# A nanobody against a GLPGLI family protein from Lutibacter

Target: MRYLKTLLLISIVLITFISQSTYSQNINGQIVYSAEFNMDNSKSLSMDSDKLLYILSFSSNESIFKKQDVLVNENDKKLGLVTIFAGNGIFYSNVKANERINQKEYYGELFLVDYPLIKWELTQEEKIIGKYSCLKATAVKYFKNRKGITKEREVVAWYTTEIPVNFGPKEYDNLPGLILELQEGNLTFSALKIELNLDSLVINKPIEGKKVSSEEYENIVKKLTQDFMKKHQNN

Starting nanobody, numbered sequentially along the chain: QVQLQESGGGLVQAGGSLRLSCAASGSISDFDVLGWYRQAPGKQRELVAVIYLRETTYADSVKGRFTISRDNAKNTVYLQMDSLRPEDTAVYYCNAARALHYEESYWGQGTQVTVSS

Predicted complex (target, then binder):
Amino acid sequence: MRYLKTLLLISIVLITFISQSTYSQNINGQIVYSAEFNMDNSKSLSMDSDKLLYILSFSSNESIFKKQDVLVNENDKKLGLVTIFAGNGIFYSNVKANERINQKEYYGELFLVDYPLIKWELTQEEKIIGKYSCLKATAVKYFKNRKGITKEREVVAWYTTEIPVNFGPKEYDNLPGLILELQEGNLTFSALKIELNLDSLVINKPIEGKKVSSEEYENIVKKLTQDFMKKHQNN
Amino acid sequence: QVQLQESGGGLVQAGGSLRLSCAASGSISDFDVLGWYRQAPGKQRELVAVIYLRETTYADSVKGRFTISRDNAKNTVYLQMDSLRPEDTAVYYCNAARALHYEESYWGQGTQVTVSS
């Protein structure tokens, strides 16, 4: 009698443990962000908001982030400030492989730009975004101005551990939850829609383009911009 | 330190034309984003036209009437404004920026354009 009850309890515990293990293995989904850019720190400039959407597709180890394609007439295929300053092209992240890559074009040349690991400071500050409880993290990115003086760009992320993947907009990964809001200087991404457990999600790492570091890319952009300006000097 | 100064504003009758100039005190060759913006009284500043290297775009309200251009030898950005309307009345500002580091951007002081009916 006592041994039968003990064996039953052990079996129930084992079944529960196995069930918990199988529940943890398949996290995938998509999140749509709206993007805003404020050139003068006062307000967003007037833009068609349907053209400012970005989508992150993710699995447990990988993500791909790009501007959401929308149907447009010929007048809606214009360059916008968010498109210029948020970056064009495809961002790919693989947390397990420690990869943060932006495939993008500048002046007719295609690049694969590698970014370093983001050093986050985790905080205890909380807020609710939609139905999700979020925590605040901060980071600082460094860049050089045209005089070669090092400047700082503050990054603030709000992430939810309720969706335990390490991804977010652009190169911003490595938090213990999905980023639902990101502010990078004057650029803000805000979650609009989250869909989980998608049947046909495919993430393809971009492989075409000249492989460069973010620092090398900045130097190349400077040179290409100066060469472009020389070429058009005598018009 | 790059300083931008707009000129060429003024009073014009509807249907008329103006050419705005934005002269830079230093080289603009490091700035891959050059633009014209405007602010009417009681309204927010809005994009009028932008050049990003070889690509240009215009606000829908000015498309076909306004043309942005640059002369890199003169460190100058232009806005040719044709078929002007009273609703084009605003202070016009130029801006030079870097796409990678938009925190390093410069605004001009502005030039008034007034279009009378």

Every structure and outcome here is a computed prediction, not a laboratory measurement.

## 1. Position 53

The first change was L to I at position 53 in CDR2, where leucine rested against the target's Y106 and F228. Predicted affinity held steady, and the starting nanobody remained the working design. Isoleucine kept Y106 and traded F228 for Y107, suggesting that either branched shape suited this aromatic patch.

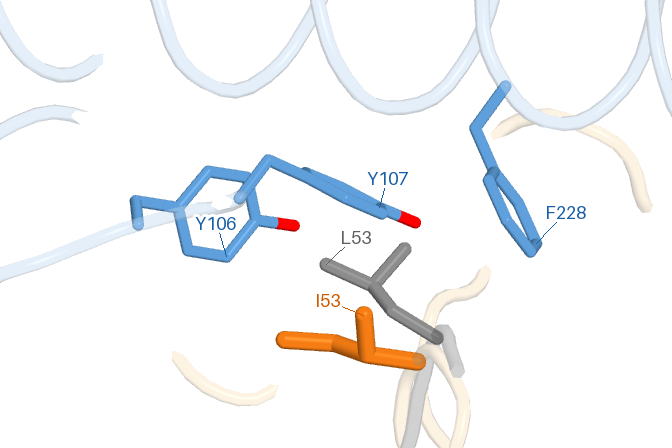
L to I at position 53 beside Y106, Y107 and F228, with the old side chain gray, the new one orange and target residues blue. The close-ups each come from a single predicted structure, whose polar contacts are dashed; the text goes by what most predictions agree on, which may be fewer bonds.

## 2. Positions 54, 57 and 98

This step combined R to D at position 54, T to Q at 57 and R to Y at 98. R54 had lain against the target's Y107 and F228, T57 had touched its L79, and R98 had only grazed the surface. The variant scored far below the working design and was dropped. It had no reliable placement, though short, acidic aspartate plausibly fitted the aromatic rings less well than arginine.

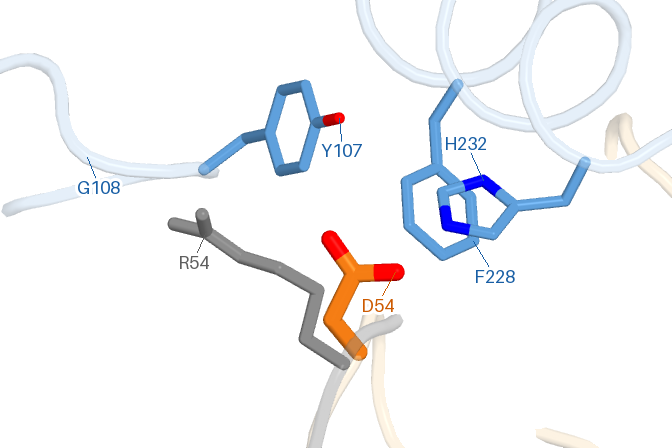
R to D at position 54, overlaid on the earlier pose near target Y107 and F228.

## 3. Position 103

The change was E to R at position 103 in CDR3, whose glutamate contacted the target's F143 and formed a salt bridge with its R153. The modelled interaction got weaker, so glutamate stayed. The nanobody docked differently, with R103 just brushing the target's D40. Replacing attraction to R153 with repulsion probably disfavored the original arrangement.

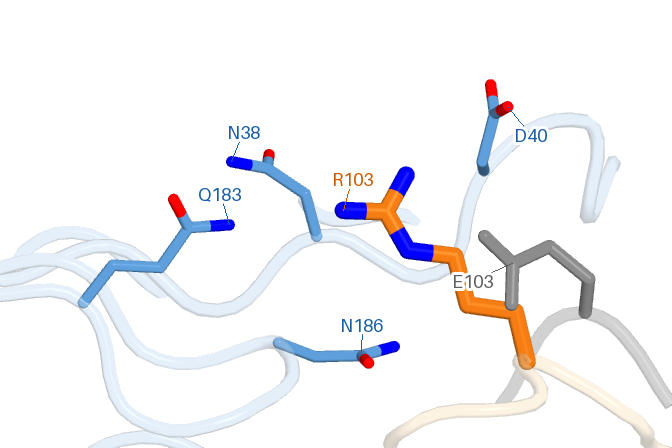
E to R at position 103 near target D40 and N186, with the old binder overlaid on the new pose.

## 4. Positions 52, 57 and 102

Here the changes were Y to D at position 52, T to V at 57 and Y to E at 102. Y52 had covered the target's L79, I84 and Y106, and T57 its L79. Y102 had nestled among target F37, F85, R153 and N186, hydrogen bonding to the backbone. The set was predicted to destabilize the complex severely and was discarded. No credible pose emerged, perhaps because charges had replaced rings at largely hydrophobic sites.

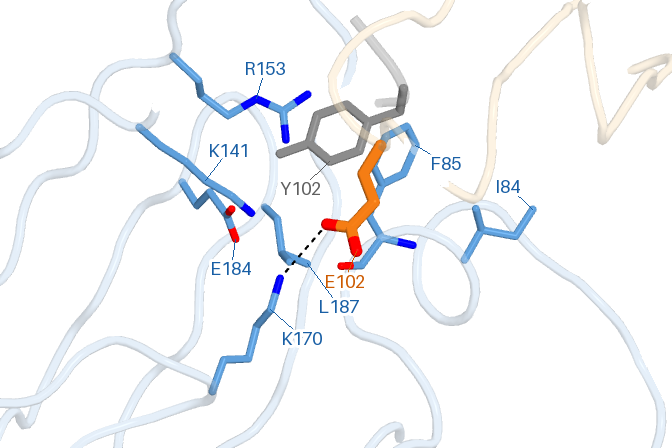
Y to E at position 102 near target F85, R153 and E184.

## 5. Positions 54, 95 and 99

R to E at position 54 accompanied N to S at 95 and A to L at 99. R54 leaned on the target's Y107 and F228, while N95 skimmed its M39 and A99 its I84 and F85. This variant came out far behind in the prediction and was not kept. Without a dependable pose, charge reversal at 54 and crowding at 99 were both possible causes.

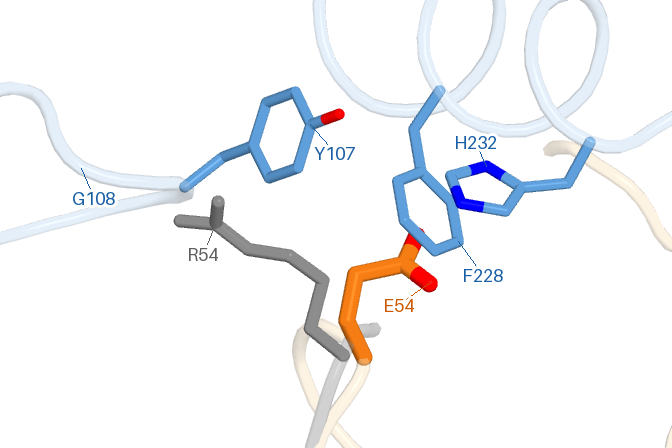
R to E at position 54, superimposed on the earlier pose beside target Y107 and F228.

## 6. Position 55

The change was E to K at position 55, a CDR2 residue that scarcely reached the target's L79. The modelled interaction was essentially unchanged, as was the working design. Lysine found no lasting partner, so charge apparently mattered little at this edge.

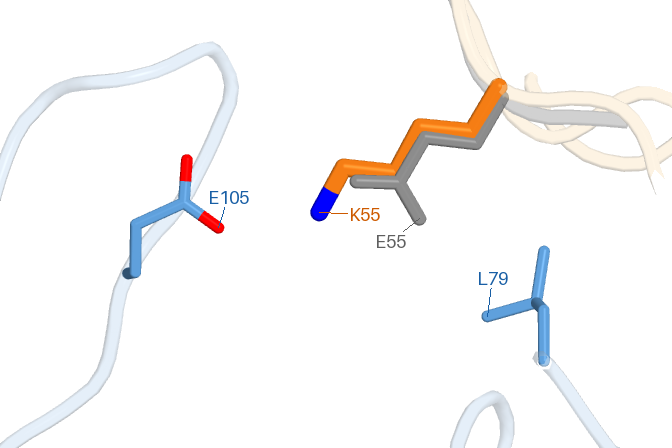
E to K at position 55 near target L79 and E105.

## 7. Positions 29, 95 and 104

This step made S to G at position 29, N to T at 95 and E to L at 104. S29 had touched the target's M229, and N95 had grazed its M39. E104 had lain along target N145 and R146, hydrogen bonding to the latter's backbone. The variant scored level with the working design and did not replace it. Leucine turned to the target's F37 and F85, possibly offsetting the lost polar contact, while G29 and T95 made only glancing contact.

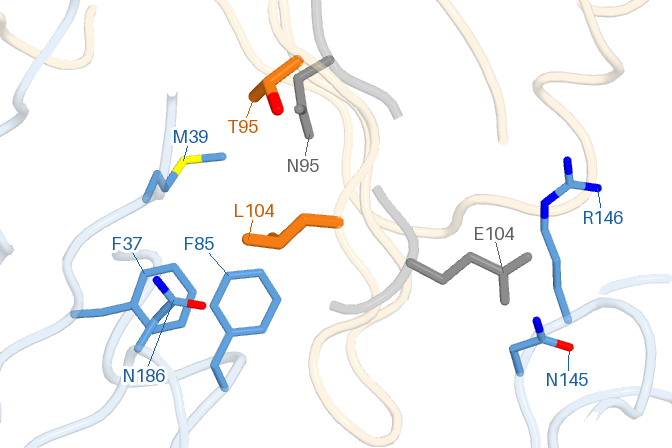
E to L at position 104 and N to T at 95, with target F37, M39, F85 and R146.

## 8. Positions 52, 53 and 54

CDR2 received Y to F at position 52, L to F at 53 and R to P at 54. The original residues spanned the target's L79, I84, Y106, Y107 and F228. Predicted affinity decreased sharply, and the changes were abandoned. The binding geometry was unresolved; proline may have distorted the loop, but its effect was not isolated.

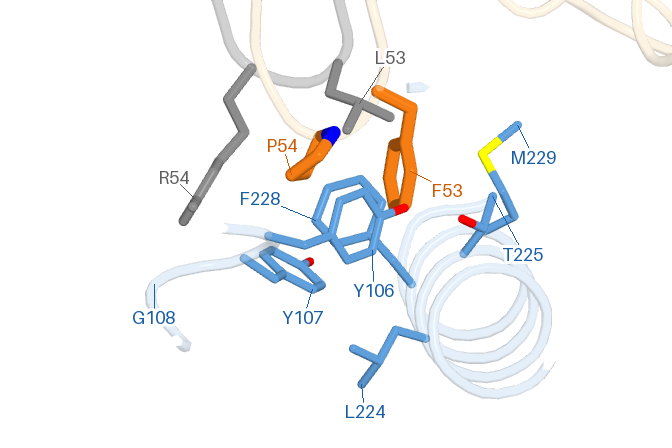
L to F at position 53 and R to P at 54, near target Y106, Y107 and F228.

## 9. Positions 30, 102 and 105

The changes were D to G at position 30, Y to W at 102 and S to N at 105. D30 had formed a salt bridge with the target's R146 and a hydrogen bond with its Q226. Y102 had occupied the site by target F37 and F85, and S105 had brushed target M39. The prediction put this variant neither ahead nor behind, so the working design stood. Glycine lost touch with the target, and N105 stayed marginal. Tryptophan filled the tyrosine's site and reached target L187, suggesting room for a larger ring.

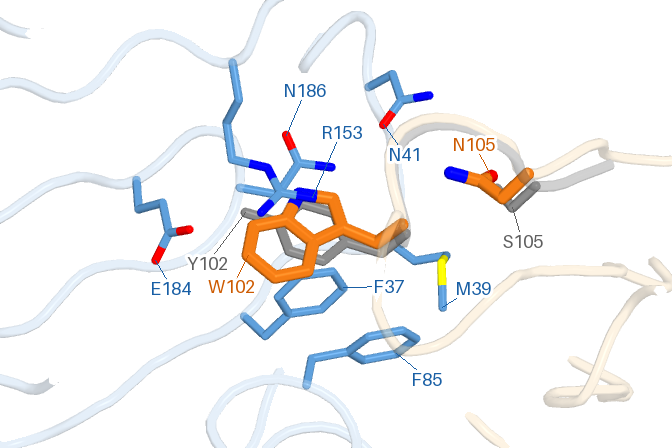
Y to W at position 102 and S to N at 105, with target F37, M39, F85 and R153.

## 10. Positions 28, 54 and 100

I to R at position 28 came with R to I at 54 and L to Y at 100. I28 had no regular partner, R54 met the target's Y107 and F228, and L100 sat against its helical Y217, E218 and V221. The modelled interaction got much weaker, and none of the changes was retained. No trustworthy pose was found, though losing R54 or pressing a bulky ring against the helix could have contributed.

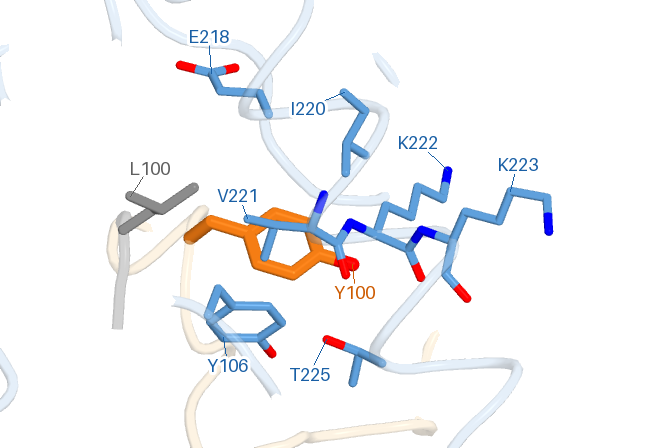
L to Y at position 100, laid onto the earlier pose near target E218, V221 and K222.

## 11. Positions 29, 57 and 104

This step joined S to I at position 29, T to S at 57 and E to D at 104. The old residues touched the target's M229, L79 and N145–R146, respectively. The variant scored above the working design and took its place. I29 lay against the target's Q226 and M229, S57 added a hydrogen bond to the backbone of its L79, and D104 preserved the glutamate's contacts. Added nonpolar surface and the new bond may both have helped.

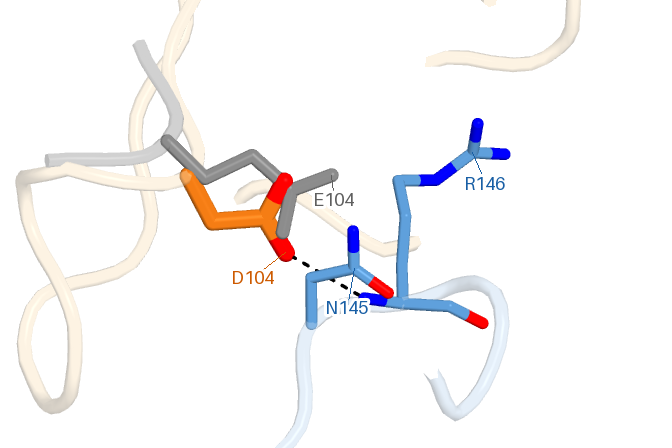
E to D at position 104 beside target N145 and R146.

## 12. Positions 32, 50 and 98

The changes were D to P at position 32, V to I at 50 and R to G at 98. D32 had hydrogen bonded to the target's Y106, V50 had touched its I84, and R98 had skimmed its F85 and K144–R146. Together they were predicted to stabilize the complex, and all were carried forward. P32 settled on the target's helical T225, I50 met its L79, and G98 barely reached its F85. The binder's I29 also gained target K230, although D30 lost its salt bridge. A stiffer CDR1 or less positive charge near target K144 and R146 might explain the gain, but no change was tested alone.

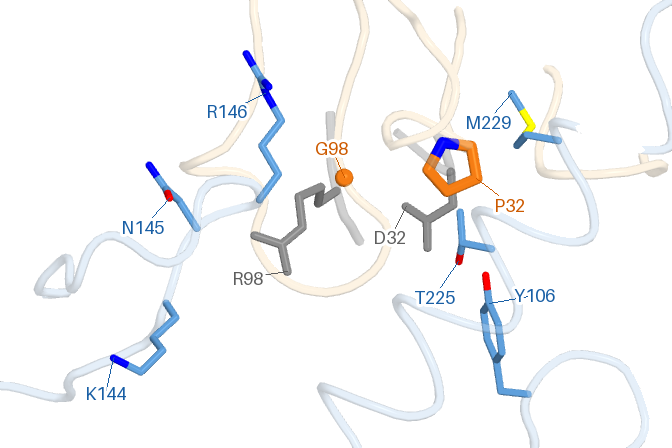
D to P at position 32 and R to G at 98, with target Y106, R146 and T225.

## 13. Position 54

The change was R to F at position 54, where arginine now rested on the target's F228 and hydrogen bonded to its H232. This variant came out behind in the prediction, so arginine stayed. Phenylalanine kept F228 but could not supply the bond. Since every variant lacking R54 had fared worse, arginine's combination of length, positive charge and hydrogen bond donors probably mattered.

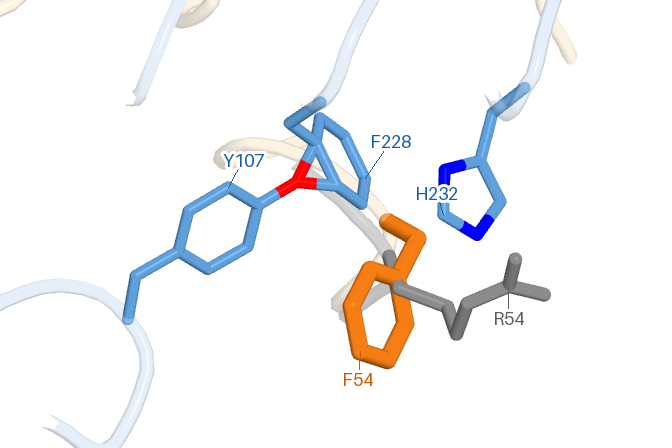
R to F at position 54 among target Y107, F228 and H232.

## 14. Position 31

This step made F to L at position 31 in CDR1, where the ring lay against the target's R146. Predicted affinity increased, and the variant became the working design. Leucine still contacted R146, while the binder's D30 regained its salt bridge there and gave up its bond to target Q226. P32 also reached target M229. The smaller side chain may have let the loop seat more closely.

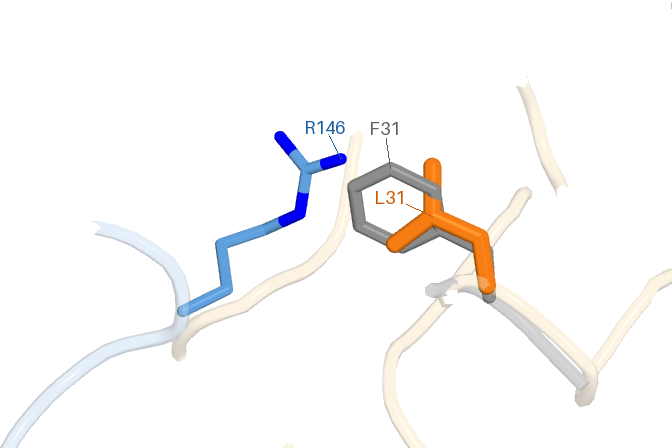
F to L at position 31 beside target R146.

## What the target favors

The best design carried the changes from steps 11, 12 and 14 and scored far above the start, with a confidently predicted interface.

Its sequence: QVQLQESGGGLVQAGGSLRLSCAASGSIIDLPVLGWYRQAPGKQRELVAIIYLRETSYADSVKGRFTISRDNAKNTVYLQMDSLRPEDTAVYYCNAAGALHYEDSYWGQGTQVTVSS

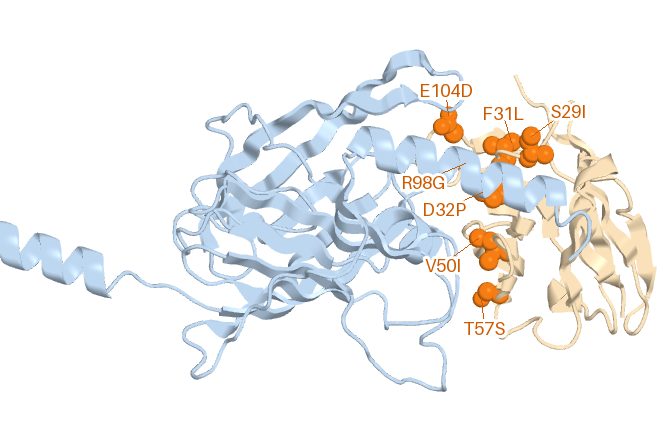
The final complex, with the target pale blue, the binder pale orange and side chains differing from the start as orange spheres.

The predictions favored arginine at binder position 54, against the target's Y107 and F228, and an acid at 103, facing its R153. They also favored leucine over phenylalanine at 31, beside target R146. These preferences rested on single changes.

Combined changes and modelled contacts supported nonpolar I29, P32 and L100 along the target helix from E218 to K230, and I50, Y52 and S57 around target L79. An aromatic ring suited position 102, by target F37 and F85, and a branched hydrophobic side chain suited 53. Binder D30 and D104 complemented target R146, although variants lacking either acid were tolerated.

The predictions argued against replacing R54 or placing a positive charge at 103 and, less certainly, against substituting acids for the rings at 52 and 102.